Client: How does a nanobody grip a site where acidic helix residues sit beside aromatic rings and a strand with backbone groups to satisfy? My target is a Gnk2-homologous domain-containing protein from Linum trigynum.

Target sequence: MAAAFIFSDGIFVAVVESGPNLTKVYHDCGLKQEISKEMRSLAIFSLGDAIDDAQPGHDPSCKVYVQGYLTVAASAYCFGSISPVDCKDCLHKSGNRLMYKLCPRSFGGQLEVGDCWVKYDTSRFCD

Starting nanobody: QVQLVESGGGLVQAGGSLRLSCAASGITFSGSSFGWYRQAPGKERELVAGILRKSGGTYYADSVKGRFTISRDNAKNTVYLQMNSLKPEDTAVYYCAARSPSSSGFDYWGQGTQVTVSS

Predicted structure:
């Protein structure tokens, strides 16, 4: 963990900068495309729920939402050596990258980066 | 033992408002996410609104966006659904549902409260 120092009012303040490793390992978009606007909103919400519950070094967080006959599931996982702050940062940035950049129209997708992994799908994969 | 108790349902004219309440007990309230579902006769259960535990992020079905607001009061262990500009198609039994920490699905459900919107 790198430390930086800033001088302010005659006092040195140690600013510890750490950040997760966001280097892409891989991603995959599901084959089914043209997700509806409402289902996409539910997928984004479900991933937010999974991210809220994720903890480094613990089993993947996985959340299921049912909407009529349809299901959305989302999962989030932080690899075990990072801080809780870095875990949340990794998951939020990776979720945004997956949902808005890599797989914006897909019914499912996943992204693994150096420190975390995110997934969503219109299925009950949280079993 | 976890209990979710809905209240605030009733009969209202179209264009009116109701506020539903869901009192939760026996659950770690601040660590739970909540949803309001509704079910009309002959229809599938619909997630109307959801609210996350920490961020307070919300979800609304397209049919209720701009008219309904979900909120939570952690001090009172209560979730609310403010329903404005009600329409006859909002008529349904409304259920409160809770997802406890680390659970993948909604674990707990209330008994439901009837909302009837007349023209």
């Amino acid at each position: 963990m790198a430390a930086a120092f800033i001088f302010s009012d005659g006092i040195f303040v140690a600013v510890v900068e750490s950040g997760p490793n966001l280097t892409k390992v891989y991603h995959d978009c599901g084959l089914k495309q043209e997700i509806s606007k409402e289902m996409r909103s539910l997928a984004i919400f479900s991933l937010g729920d999974a991210i809220d519950d994720a903890q480094p070094g613990h089993d993947p967080s996985c959340k299921v939402y049912v909407q009529g006959y349809l299901t959305v599931a989302a999962s989030a996982y932080c690899f075990g050596s990072i801080s809780p702050v870095d875990c949340k940062d990794c998951l939020h940035k990776s979720g945004n990258r997956l949902m808005y950049k890599l797989c914006p129209r897909s019914f499912g997708g996943q992204l693994e980066v150096g420190d975390c992994w995110v997934k969503y799908d219109t299925s009950r994969f949280c079993d | 033992q976890v209990q979710l108790v809905e209240s605030g349902g009733g009969l209202v004219q179209a264009g009116g408002s109701l506020r539903l309440s869901c009192a939760a007990s026996g659950i770690t309230f601040s660590g739970s996410s909540f949803g309001w579902y509704r079910q009309a006769p002959g229809k599938e259960r619909e997630l109307v609104a959801g609210i996350l535990r920490k961020s307070g992020g919300t979800y609304y079905a397209d049919s209720v966006k701009g008219r309904f607001t979900i909120s939570r009061d952690n001090a009172k262990n209560t979730v609310y659904l403010q329903m404005n500009s009600l329409k006859p198609e909002d008529t349904a039994v409304y259920y409160c549902a809770a997802r406890s920490p680390s659970s993948s699905g909604f674990d707990y459900w209330g008994q439901g409260t009837q909302v009837t919107v007349s023209s």

Consultant: Every structure and outcome here is computed rather than measured. Numbering runs sequentially along each chain, without an antibody scheme. Initially, the binder's CDR2 lies against the target's helical residues from E38 to D53, while CDR3 follows the strand at K63 to Y65. Each variant is built on and compared with the template, meaning the best design so far.

Client: Binder S33, in CDR1, hydrogen-bonds to target D49. If we introduced S33W, should we expect the binder to improve?

Consultant: No, expect a large decline. No reliable binding arrangement emerges. Tryptophan is probably too bulky for a spot suited to a small hydroxyl.

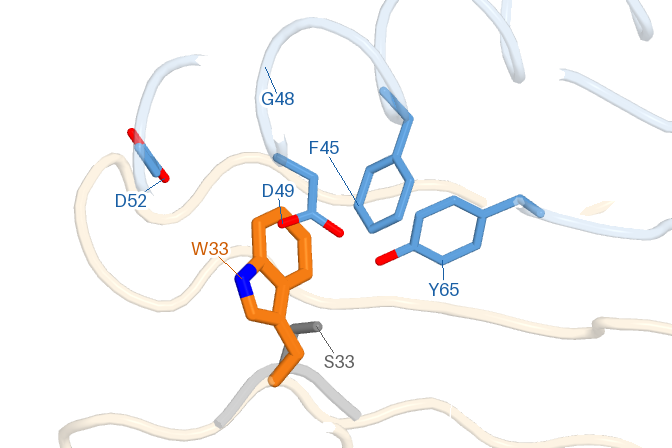
S33W, with the old side chain gray, the new one orange, and target residues including F45, D49 and Y65 blue. These views use one predicted model apiece and draw its polar contacts as dashes; the discussion ignores those that don't recur across predictions.

Client: In CDR3, the backbone of S103 hydrogen-bonds to target K63, and that of S104 to the backbone of target V64. Would you expect S103N+S104G to help this binder engage?

Consultant: No, it should hinder engagement badly. The binder's placement becomes uncertain. Glycine may loosen the segment that pairs with the strand, but neither substitution can be blamed alone.

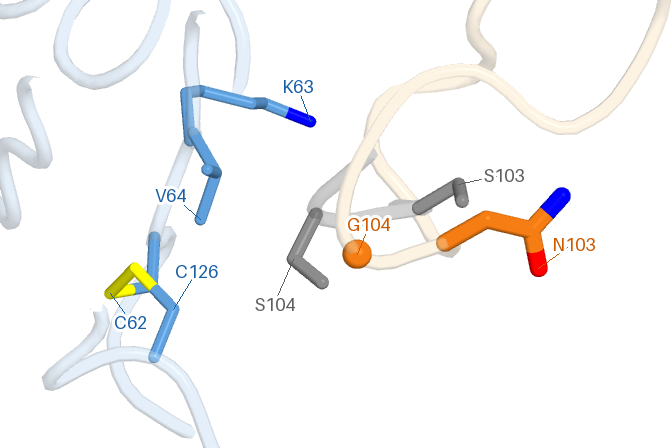
S103N+S104G overlaid on the template's pose, near target C62, K63 and V64.

Client: L52 in CDR2 rests against target F45, G48 and D49. What would you expect from L52F?

Consultant: Expect much weaker binding, likely. The complex cannot be modelled with confidence. Target G48 has no side chain, so leucine may settle close to the helix where a rigid ring cannot.

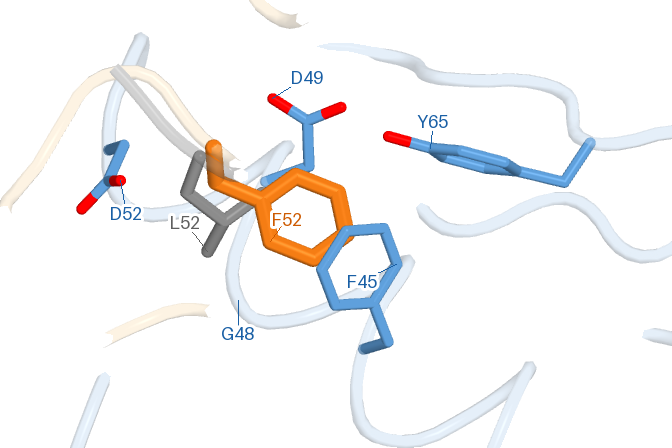
L52F overlaid on the template's pose, near target F45, G48 and D49.

Client: R99 in CDR3 forms a salt bridge with target D49, leans on K63 and hydrogen-bonds to Y65. Up, down, or flat: binding after R99W?

Consultant: Down, by prediction. Tryptophan lies against target D49 and Y65 but cannot pair with the acid's charge, a plausible cost. Binder Y59 also loses its hydrogen bond to target E38.

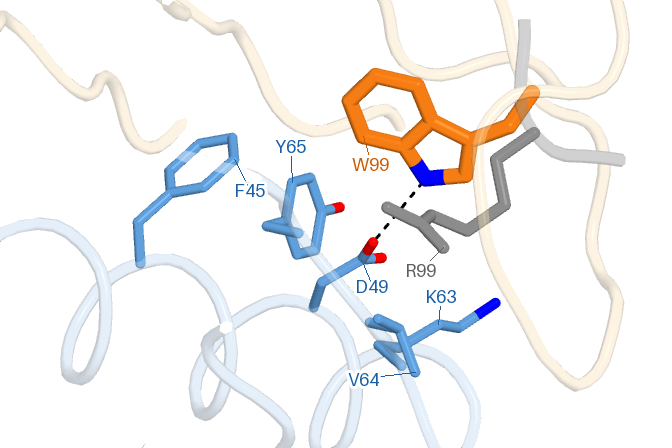
R99W beside target D49, K63 and Y65.

Client: Back to binder S103 and its backbone bond to target K63. Should we expect S103W to improve things?

Consultant: No, expect a decline. There is no trustworthy pose to inspect. Both variants that enlarge this serine fare worse, which may mean room is limited.

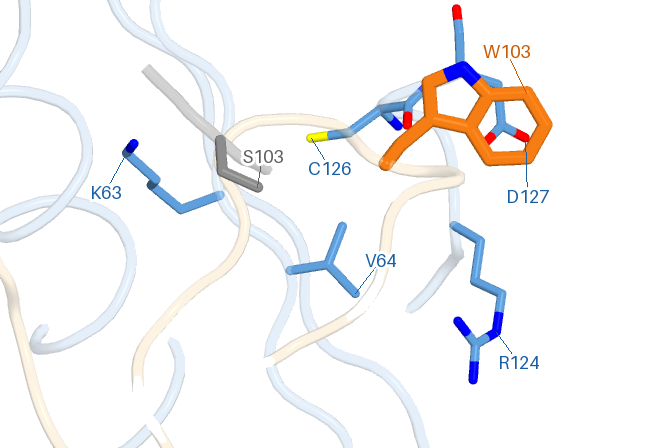
S103W overlaid on the template's pose, near target K63, V64 and R124.

Client: Would you expect R99K to help, given the arginine's contacts with target D49, K63 and Y65?

Consultant: Yes, it should help, and this variant becomes the template. Lysine sits against target D49 and Y65 and hydrogen-bonds to the V64 backbone. It keeps a positive charge near the acid, and its smaller tip may fit better between helix and strand.

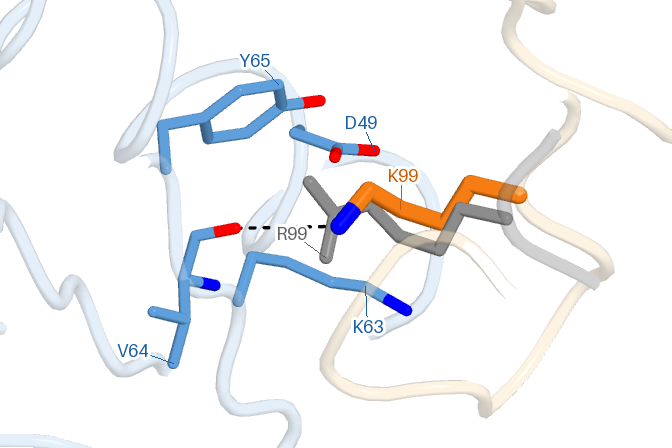
R99K among target D49, K63, V64 and Y65.

Client: K54 in CDR2 touches target D52 and bonds to it through its own backbone, but lies near target K88. S102 in CDR3 now only grazes target D53 and K63. What would you expect from K54L+S102T?

Consultant: Expect stronger binding, probably, so both substitutions join the template. Leucine keeps the contacts with target D52, and threonine just brushes K63, while binder K99 loses its packing against D49. Relief of repulsion from target K88 is a reasonable explanation, though the two substitutions are not separated here.

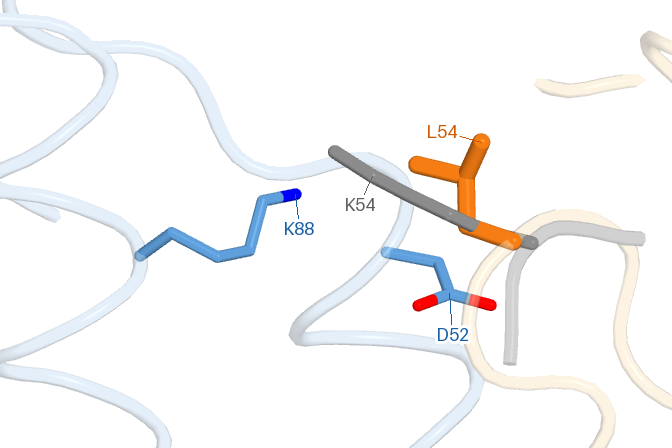
K54L beside target D52 and K88.

Client: Binder L52 still covers target F45, G48 and D49. Up, down, or flat after L52H?

Consultant: Sharply down, in the prediction. Histidine touches target F45 and G48 and hydrogen-bonds to D52 and the backbone of G48 and D49. But the pose shifts: binder L47 loses its bond to target Q67, and binder R53 and L54 lose hydrogen bonds to D52. The new polar contacts seem to come at the expense of the surrounding fit.

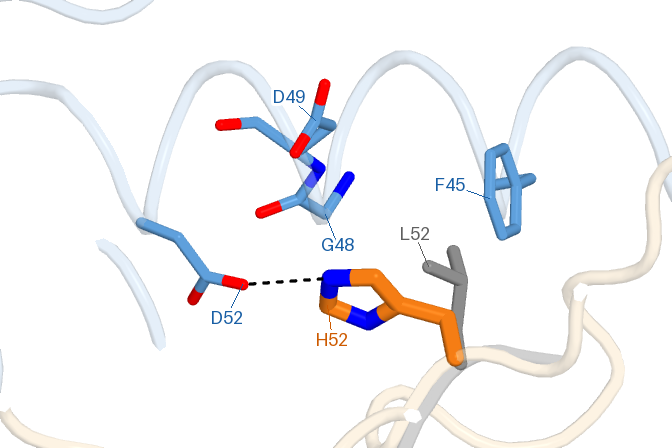
L52H near target F45, G48, D49 and D52, with the template overlaid on the new pose.

Client: If we introduced L52W at that same helix contact, should we expect improvement?

Consultant: No, expect a steep decline. The binder finds no convincing placement. With phenylalanine, histidine and tryptophan all faring poorly, this patch appears to prefer leucine's branched shape to a flat ring.

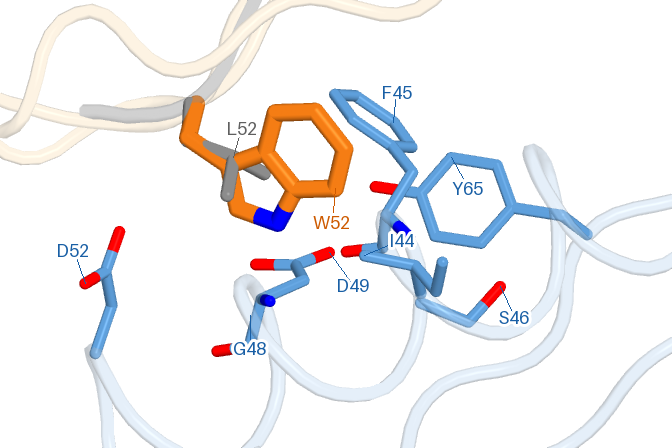
L52W overlaid on the template's pose, near target F45, G48 and D49.

Client: S55 in CDR2 skims target D52, and the backbone of P101 in CDR3 hydrogen-bonds to target K63. Would S55D+P101W help engagement?

Consultant: No, it is predicted to hinder it severely. The binder adopts a different pose, with aspartate just reaching target K37 and tryptophan against target I44, L47, G48, I51, G95 and N96. An acid near target D52, or the exchange of a loop-stiffening proline for a large ring, could each disfavor the earlier arrangement.

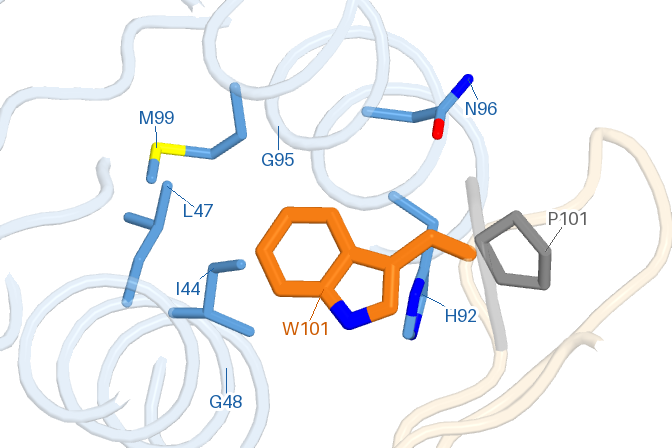
P101W near target I44, L47, G95 and N96, with the template overlaid on the new pose.

Client: In the current template, binder K99 makes a salt bridge with target D49, hydrogen-bonds to Y65 and the V64 backbone, and lies against Y65. What would you expect from K99L?

Consultant: Expect far weaker binding, likely. Leucine hardly reaches target D49 or Y65. Binder S103 and S104 also lose their backbone bonds to the strand, and binder F106 leaves Y65. That suggests the long, charged side chain holds much of CDR3 in place.

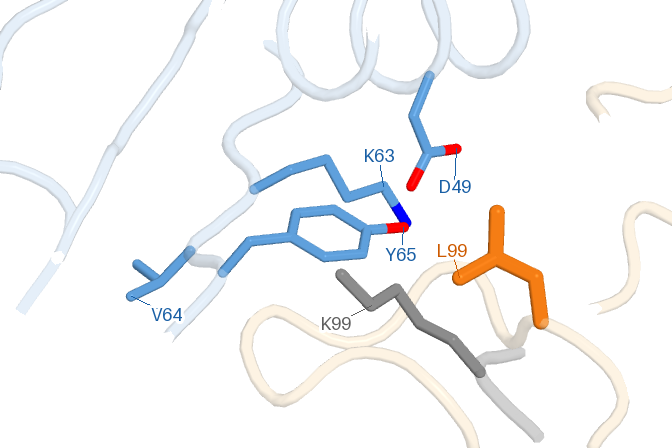
K99L beside target D49, K63, V64 and Y65.

Client: T58 in CDR2 makes only glancing contact with target F45. Up, down, or flat after T58M?

Consultant: Far down, as modelled. Methionine is just as marginal against F45. Binder S55, K65 and K99 gain polar contacts with target D52, S41 and D53, respectively, while K99 loses its bond to the V64 backbone and its packing against Y65. These mixed changes do not clearly explain so large a drop.

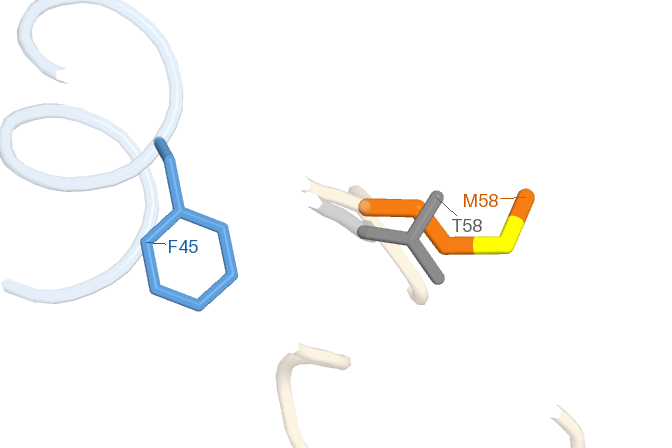
T58M beside target F45.

Client: G105 in CDR3 scarcely meets target V64. If we introduced G105E, should we expect improvement?

Consultant: Yes, improvement is expected, and the template takes on G105E. Glutamate lies against target V64 and forms a salt bridge with R124, in a target loop. Binder framework residue Y37 gains a hydrogen bond to the target V66 backbone, while binder P101 loses its bond to K63. The likely benefit is a side chain that fills unused space and ends at an opposite charge.

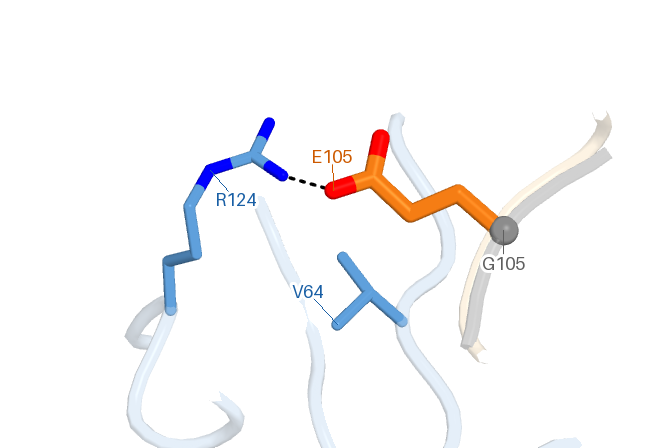
G105E beside target V64 and R124.

Client: Binder L54 contacts target D52, and binder K99 links target D49, V64 and Y65. Would you expect L54K+K99R, restoring both starting residues, to help?

Consultant: No, it should hinder engagement greatly. Lysine keeps the contacts with target D52 and adds a hydrogen bond, but again sits near K88. Arginine retains the links to target D49, V64 and Y65 and touches K63, and binder L47 and P101 gain contacts too. Lost bonds therefore do not explain the result. Renewed repulsion or arginine's bulk might, and either would agree with the earlier variants.

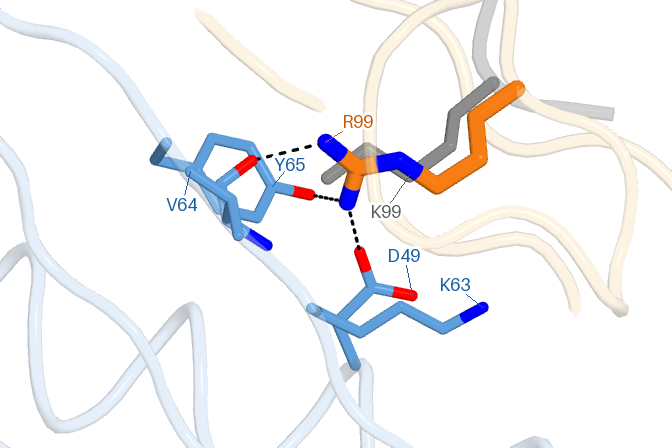
K99R among target D49, K63, V64 and Y65.

Client: Binder S33 now only lightly touches target D49 and Y65. Up, down, or flat after S33T?

Consultant: Flat, by prediction, so the template keeps serine. Threonine hydrogen-bonds to target D49 without evident benefit. The position seems to tolerate a small hydroxyl side chain, in contrast to tryptophan.

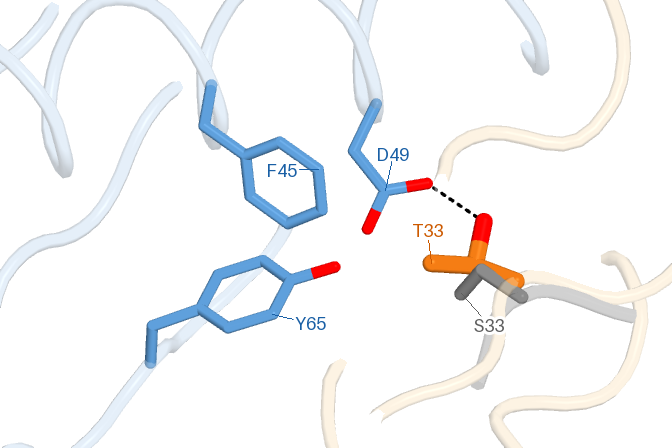
S33T beside target F45, D49 and Y65.

Client: Which design comes out best overall?

Consultant: The one carrying K54L+R99K+S102T+G105E. It is predicted to be far better than the start, with a confidently modelled interface.

Its sequence: QVQLVESGGGLVQAGGSLRLSCAASGITFSGSSFGWYRQAPGKERELVAGILRLSGGTYYADSVKGRFTISRDNAKNTVYLQMNSLKPEDTAVYYCAAKSPTSSEFDYWGQGTQVTVSS

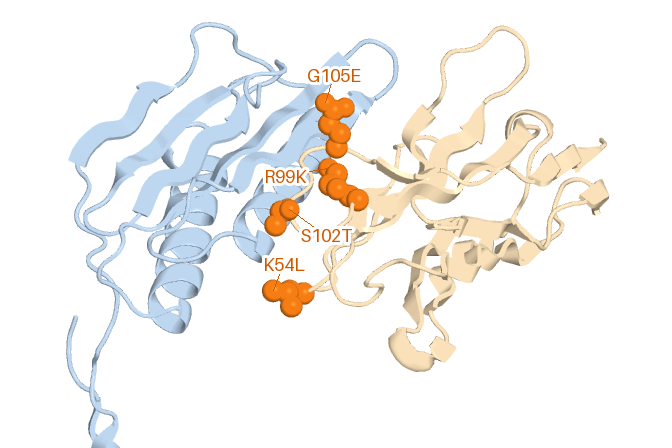
The final complex, with the target pale blue, the binder pale orange, and side chains that differ from the start as orange spheres.

Client: So what does this target want from a binder?

Consultant: Along the target's helical face, the predictions favor leucine at binder position 52, against F45, G48 and D49. Binder R53 pairs with target D53, and binder Y59 covers S41, L42 and F45 while bonding to E38 and Q67, though neither binder residue is varied here. An uncharged leucine at binder 54 looks preferable near target K88, with the caveat that this position never changes alone.

Along the strand, they favor lysine at binder 99, joining target D49 to V64 and Y65, and glutamate at binder 105, reaching target R124. Binder S103 and S104 supply backbone bonds and are best left as serines, while binder F106 rests on target Y65 and framework Y37 and L47 bond to target V66 and Q67.

The predictions argue against rings at binder 52, bulk at 33 or 103, hydrophobic replacements at 99, methionine at 58, and S55D+P101W. They favor new contacts only where the existing fit to both helix and strand survives.